Side-chain preferences of a minibinder for a MarR family regulator

A phenylalanine on one of the target's helices, set among leucines, methionines and an arginine, is the landmark of this site. The target is a DNA-binding MarR family transcriptional regulator from Pseudonocardiaceae, and the binder has 65 residues and two helices. All structures and binding effects here are computed, and none is measured.

Target sequence: MYSVGDRFESADVFQLLLAFKRMRSRMQQGMAELGLAPGQEMLLGELWRHDGLSQRELVDRLGVEQSTVAKTVRRLEAGGFVRREPDARDGRVSRVLLADRGRDVRDAVERLWRKVDEEFGAGLDRGERERLVALLAKSFGR

Starting binder sequence: MPKPSFAYVLYALLAAIAARYLADYLKNNGGDDDDDDDDDLIDELNFLERQAKYLLRRIAEAKKQ

Predicted structure:
């Protein structure tokens, strides 16, 4: 029998998972209005910092599996957010570039996070927000 | 890339905790049902778990200064 979190009772873990589910549902809603699925904006974020990254460079920066990056790039391309080009020096290398929609959606993604911040932080003052983050970071880091 | 806000950091940490729970669940209940929805959730959790580890490193570095 394996218990989740030695320092949490099962009711406490359930409340954390419920909070995650609620935040994820809100993010799914907001991203869908922008034509994105949750997580796709993280890949776009790397391109906003440095356009024209190869898929291997995206794997390294995001720290996830190559198949996940490939699937995400394919979906973003289908949505018009990015396009792929072979590298000029090595045609086997695929580079990912922002398309117009990918450049244009940046402000809307940033606005969504600010709105979510207000919604999920409204009942907490600054000290309470900082304490909550610190406690979760401590629990996760062990 | 969005600035680390309260909601972003909270979401990443909650996702990391959920990933630990879901990994245990999927290991114990591995089957061939609901493949598409589970795959997208797993992909999202992998992205968010990496972000949580990165944020924890940044917080630890800031405390040293």
């Amino acid at each position: 029998m394996y218990s989740v979190g030695d320092r949490f009772e099962s009711a406490d873990v359930f409340q954390l998972l419920l909070a995650f589910k609620r935040m994820r549902s809100r993010m799914q809603q907001g991203m869908a209005e922008l034509g994105l699925a949750p997580g796709q904006e993280m890949l776009l974020g790397e391109l906003w910092r440095h356009d024209g990254l190869s898929q291997r460079e995206l794997v390294d920066r995001l720290g996830v599996e190559q198949s996940t990056v490939a699937k995400t790039v394919r979906r973003l391309e289908a949505g018009g957010f990015v396009r792929r080009e072979p590298d000029a020096r090595d045609g086997r290398v695929s580079r990912v570039l922002l398309a117009d929609r990918g450049r244009d959606v940046r402000d809307a993604v940033e606005r969504l996070w600010r709105k979510v911040d207000e919604e999920f932080g409204a009942g907490l003052d600054r000290g309470e927000r900082e304490r909550l983050v610190a406690l979760l970071a401590k629990s996760f880091g062990r | 890339m969005p600035k680390p806000s309260f909601a972003y950091v909270l979401y990443a940490l909650l996702a990391a905790i959920a990933a630990r729970y879901l990994a245990d669940y999927l290991k114990n209940n591995g089957g061939d049902d609901d493949d598409d929805d589970d795959d997208d959730l797993i992909d999202e959790l992998n992205f968010l778990e990496r972000q949580a580890k990165y944020l924890l490193r940044r917080i630890a570095e800031a405390k040293k200064q």

The binder's first helix lies along target Phe20 and reaches Trp113, Asp117 and the stretch from Leu132 to Phe140. Its second helix runs past target Met42. Each trial mutates the baseline, the best design so far and initially the starting binder, and is compared with it.

In trial 1, the A7I and Y11E variant is expected to show weaker binding than the baseline. In the first helix, binder Ala7 sits against target Val116 and makes a backbone hydrogen bond to Asp117, while binder Tyr11 covers target Phe20, Met23, Arg24 and Met27. The variant has no reliable placement, and this trial alone cannot separate the two mutations. Neither is kept.

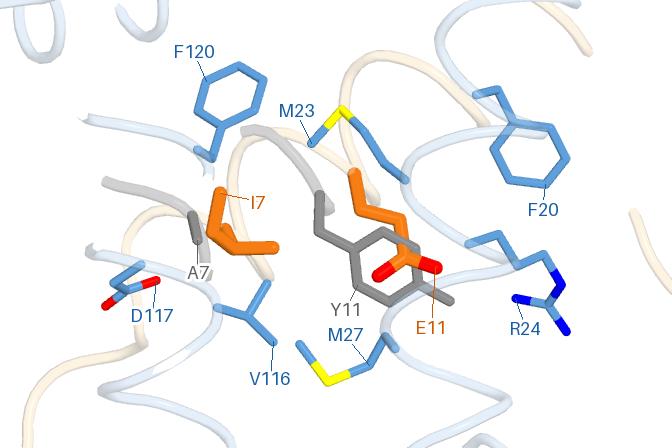
A7I and Y11E near target Phe20, Arg24, Val116 and Asp117, with old side chains gray, new ones orange and target residues blue. These views use one predicted model apiece and draw its polar contacts as dashes; the text goes by what most predictions agree on, which may be fewer bonds.

In trial 2, introducing Y11E alone gives steady predicted binding. The glutamate still touches target Phe20, Met23 and Arg24, losing Met27 but forming a salt bridge with Arg24 that may offset the missing ring. The baseline stays. This points to A7I as the likely trouble in trial 1, perhaps because a branched side chain crowds the close backbone approach to target Asp117.

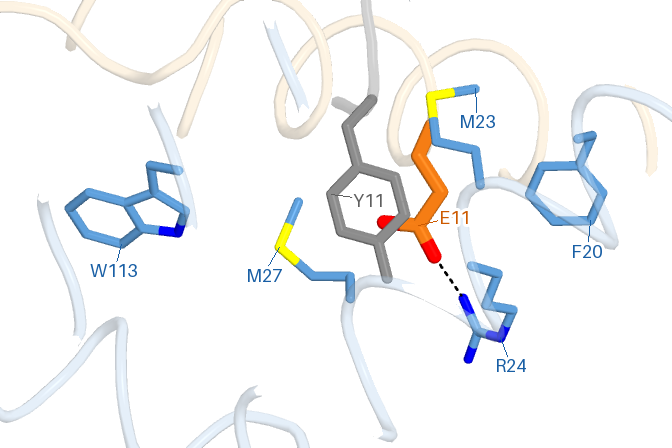
Y11E beside target Phe20, Met23, Arg24 and Met27.

In trial 3, Y11G is predicted to make binding weaker, and it is dropped. No dependable pose emerges. Glycine offers neither tyrosine's packing nor glutamate's charge to the patch around target Arg24, and its flexibility may also loosen the helix.

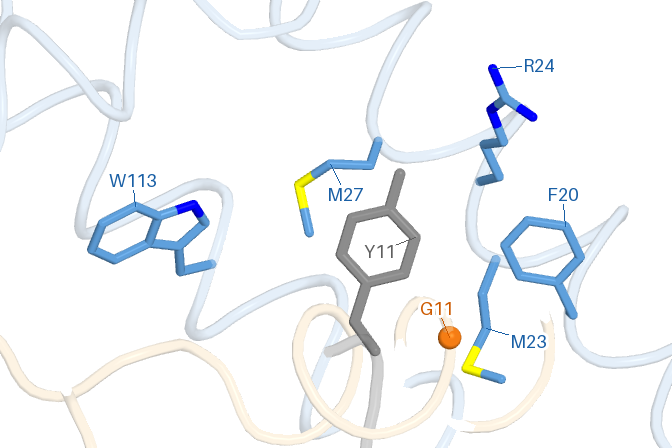
Y11G beside target Phe20, Met23, Arg24 and Met27.

In trial 4, making L14Q would probably compromise binding. Binder Leu14, in the first helix, rests on target Leu16, Ala19 and Phe20, a nonpolar surface that plausibly leaves an amide without hydrogen-bond partners. The variant cannot be placed with confidence, and leucine stays.

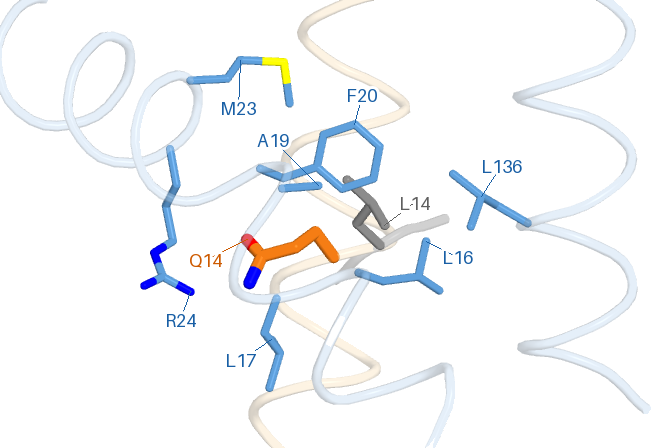
L14Q near target Leu16, Ala19 and Phe20.

In trial 5, the L14N variant is expected to show weaker binding than the baseline. Its pose is likewise uncertain, and it is discarded. Asparagine resembles leucine in shape, which suggests that the patch at target Leu16 and Phe20 needs hydrocarbon as well as fit.

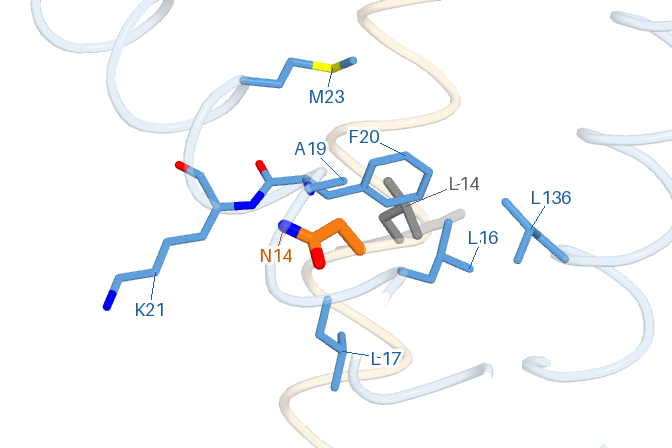
L14N near target Leu16, Ala19 and Phe20.

In trial 6, introducing L13Y gives much tighter predicted binding. Binder Leu13 lies against target Val133, Leu136, Ala137 and Phe140, and tyrosine keeps the first three. Elsewhere, binder Leu14 gains target Leu136 and binder Tyr54 gains target Met42 and Glu46, while a few second-helix contacts lapse. The broad ring may seat the binder better, though its own contacts do not explain so large a gain. L13Y enters the baseline.

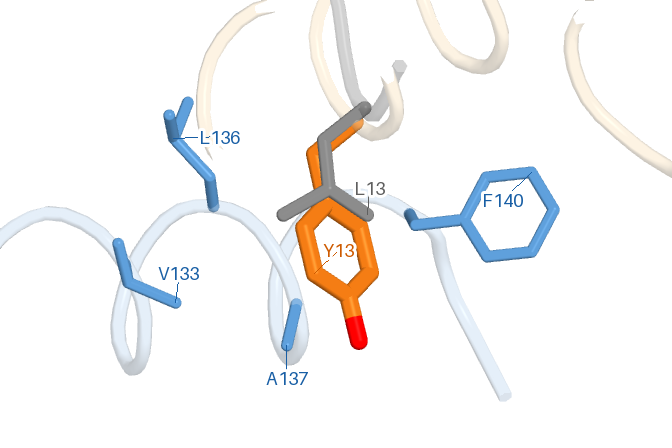
L13Y against target Val133, Leu136, Ala137 and Phe140.

In trial 7, A15S is predicted to make binding stronger. Binder Ala15 packs against target Phe20, whereas serine only grazes it. Binder Tyr11 picks up target Met27, and binder Leu14 loses target Leu136. These small shifts give no clear reason for the improvement. A15S is carried forward.

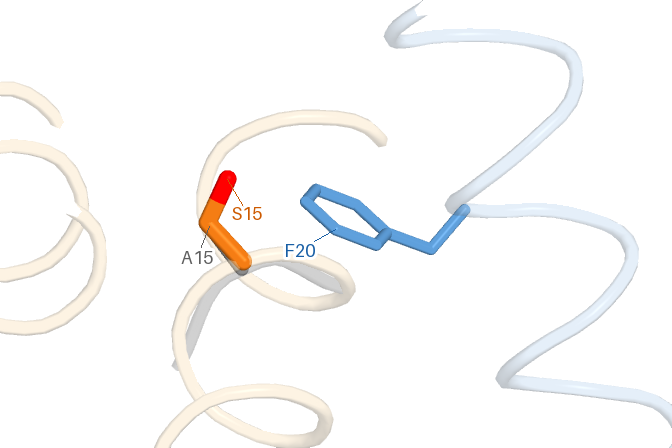
A15S beside target Phe20.

In trial 8, making Y11D would probably compromise binding severely. Binder Tyr11 now spans target Phe20, Met23, Arg24, Met27 and Trp113, and aspartate makes only faint contact there. It has the charge of the tolerated glutamate but is one carbon shorter, so it apparently lacks the reach to pack or to pair with target Arg24. Tyrosine is retained.

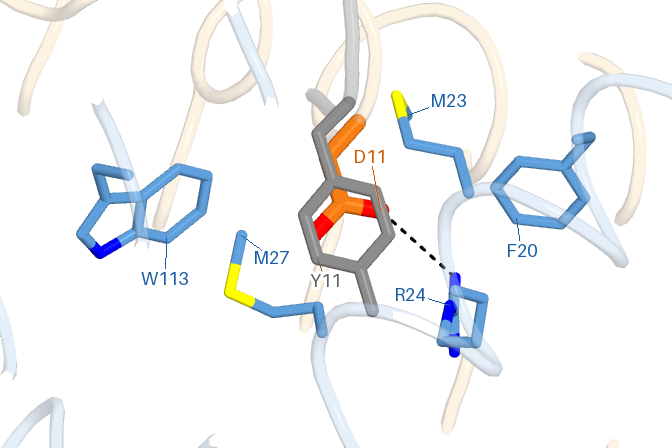
Y11D near target Phe20, Met23, Arg24, Met27 and Trp113.

In trial 9, the Y8F and Q51D variant is expected to show far weaker binding than the baseline. Binder position 8 keeps its contact with target Trp113 after losing the hydroxyl. In the second helix, binder Gln51 packs against target Met42, which aspartate hardly reaches. A short, charged group beside methionine is a plausible cost, but neither mutation is tested alone, and both are dropped.

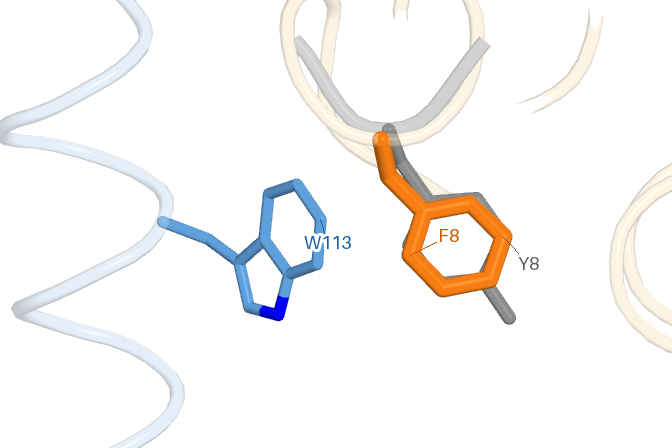
Y8F beside target Trp113.

In trial 10, introducing the reversion Y13L gives looser predicted binding. In this baseline, binder Tyr13 touches target Leu136, Ala137 and Phe140. Leucine trades Phe140 for Val133, and binder Leu14 loses target Leu16. The result agrees with trial 6 in favoring the aromatic side chain, which stays.

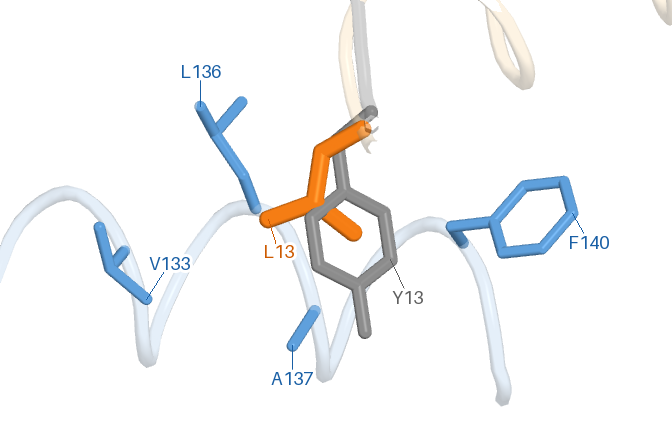
Y13L against target Val133, Leu136, Ala137 and Phe140.

In trial 11, L48F is predicted to make binding weaker. Binder Leu48 meets target Phe20 from the second helix, and phenylalanine keeps that contact while adding Arg24. More contact brings no benefit here, possibly because the rigid ring fits the space less well. The baseline is unchanged.

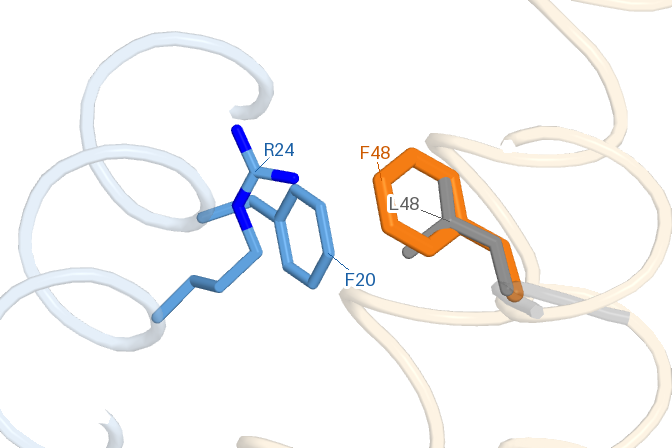
L48F beside target Phe20 and Arg24.

In trial 12, making L48G would probably compromise binding badly. Glycine scarcely meets target Phe20, and new contacts elsewhere, including binder Ser15 with that ring, do not compensate. Lost nonpolar packing and a more flexible helix are both likely costs, and the mutation is set aside.

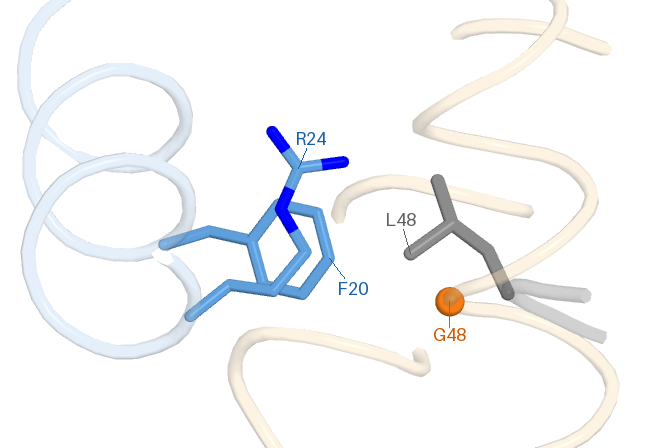
L48G near target Phe20 and Arg24.

In trial 13, the L48Y variant is expected to show far weaker binding than the baseline. The binder shifts, and the tyrosine leaves target Phe20 for Pro38, Gly39, Met42 and Trp113, with a hydrogen bond to Glu41. Binder Phe6 loses target Phe120, and binder Phe47 loses target Pro38. Leucine stays, as this position seems to suit a medium-sized aliphatic group better than a ring or a gap.

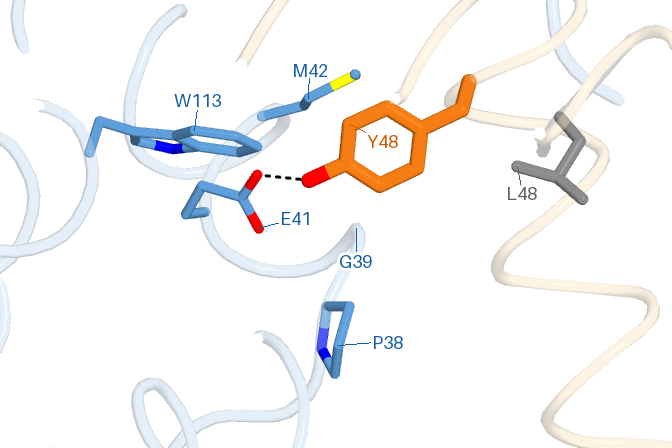
L48Y near target Pro38, Gly39, Glu41, Met42 and Trp113, with the old binder laid onto the new pose.

In trial 14, introducing P2E and R20E gives tighter predicted binding. Binder position 2, in the opening loop, has no lasting target contact before or after. In the first helix, binder Arg20 lies against target Phe140, whereas Glu20 packs with target Val4 and Arg7 and forms a salt bridge with the latter. That charge pairing is a plausible explanation, but the gain belongs to the two mutations together. Both join the baseline.

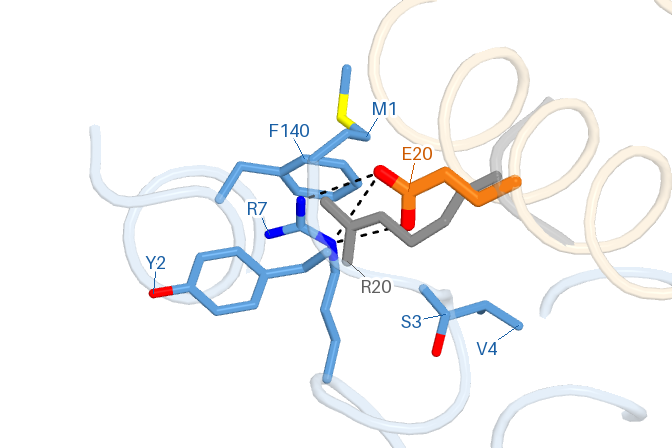
R20E near target Val4, Arg7 and Phe140.

In trial 15, E20P is predicted to make binding much weaker. Proline gives up the packing with target Val4 and the salt bridge with Arg7, and finds no stable partner. It also lacks the backbone hydrogen a helix needs, so distortion may add to the loss. Glutamate remains.

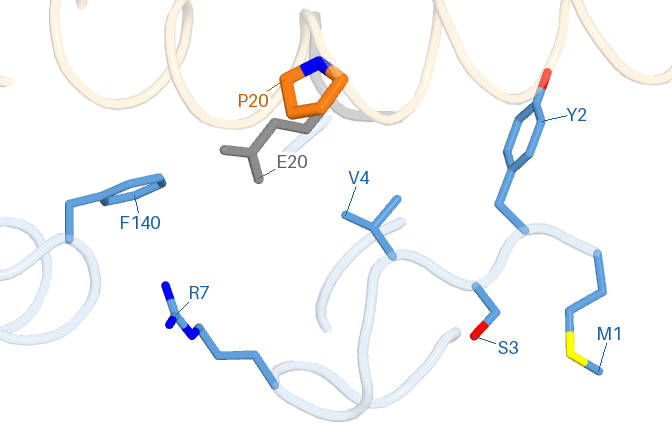
E20P near target Val4, Arg7 and Phe140.

In trial 16, making R50F would probably leave binding about the same. Binder Arg50, in the second helix, touches target Val64. Phenylalanine adds target Met42 and Leu62, and binder Phe47 also gains Met42. The contacts do not explain why this extra nonpolar packing yields no clear benefit, and the baseline keeps arginine.

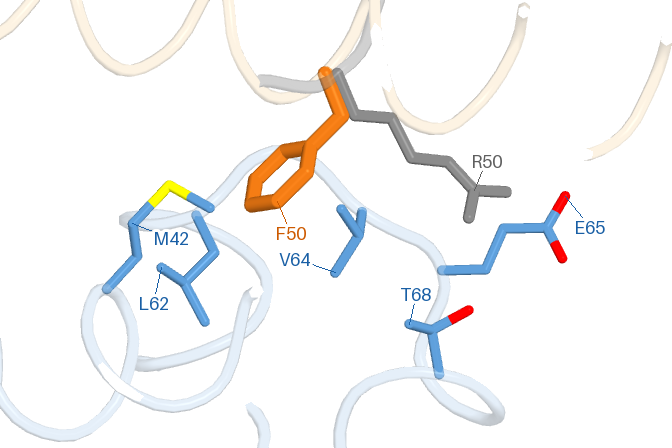
R50F beside target Met42, Leu62 and Val64.

In trial 17, the L14V variant is expected to show far weaker binding than the baseline. Valine keeps target Phe20 but loses Leu16 and Ala19, and it is not adopted. Taken with the two amides, this suggests that binder position 14 needs leucine's length as well as its nonpolar character.

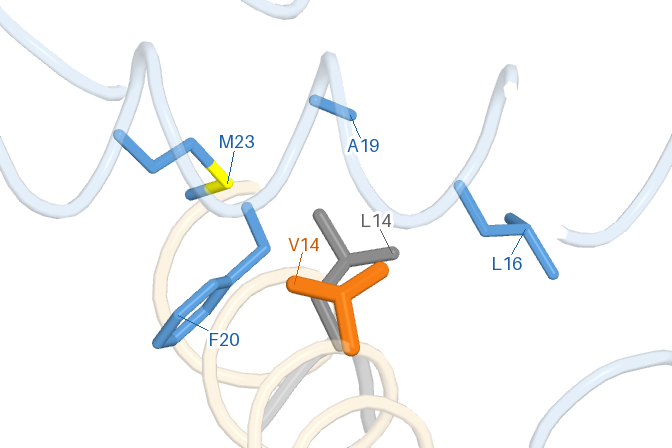
L14V near target Leu16, Ala19 and Phe20.

The best design overall is the baseline from trial 14, carrying P2E, L13Y, A15S and R20E. It has a confidently modelled interface and is predicted to bind far better than the starting binder.

Final binder sequence: MEKPSFAYVLYAYLSAIAAEYLADYLKNNGGDDDDDDDDDLIDELNFLERQAKYLLRRIAEAKKQ

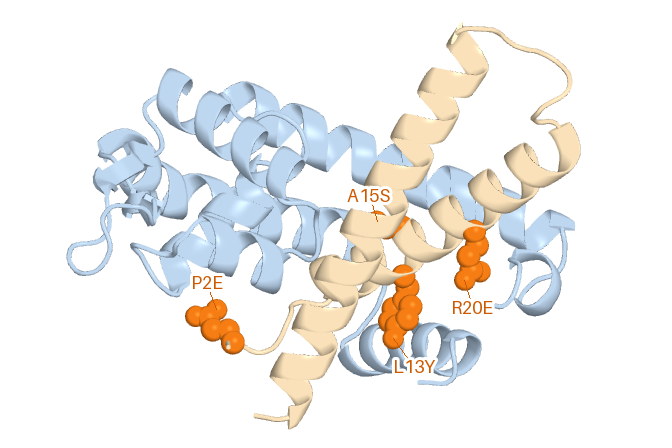
The final complex, with the target pale blue, the binder pale orange and the side chains that differ from the start as orange spheres.

The predictions favor a binder that surrounds target Phe20 with well-fitted side chains. They prefer leucine at binder positions 14 and 48, and a long residue at 11, either tyrosine for packing or glutamate for pairing with target Arg24. Serine is preferred to alanine at 15, for unclear reasons. Tyrosine at binder position 13, facing target Leu136 to Phe140, gives the largest predicted gain. Binder position 7 probably needs to stay small beside target Asp117, and glutamate at 20 appears to suit target Arg7, although its gain is seen only together with P2E. Binder Phe6, nestled among target Phe120, Leu132 and Val133, and Tyr54, hydrogen-bonded to target Glu46, also carry the modelled interface but are untested.

The predictions disfavor glycine or aspartate at binder position 11, amides or valine at 14, glycine or aromatic rings at 48, proline at 20, and Y8F combined with Q51D. Added bulk is no general remedy, since an aromatic ring is predicted to help at 13, change little at 50 and hurt at 48.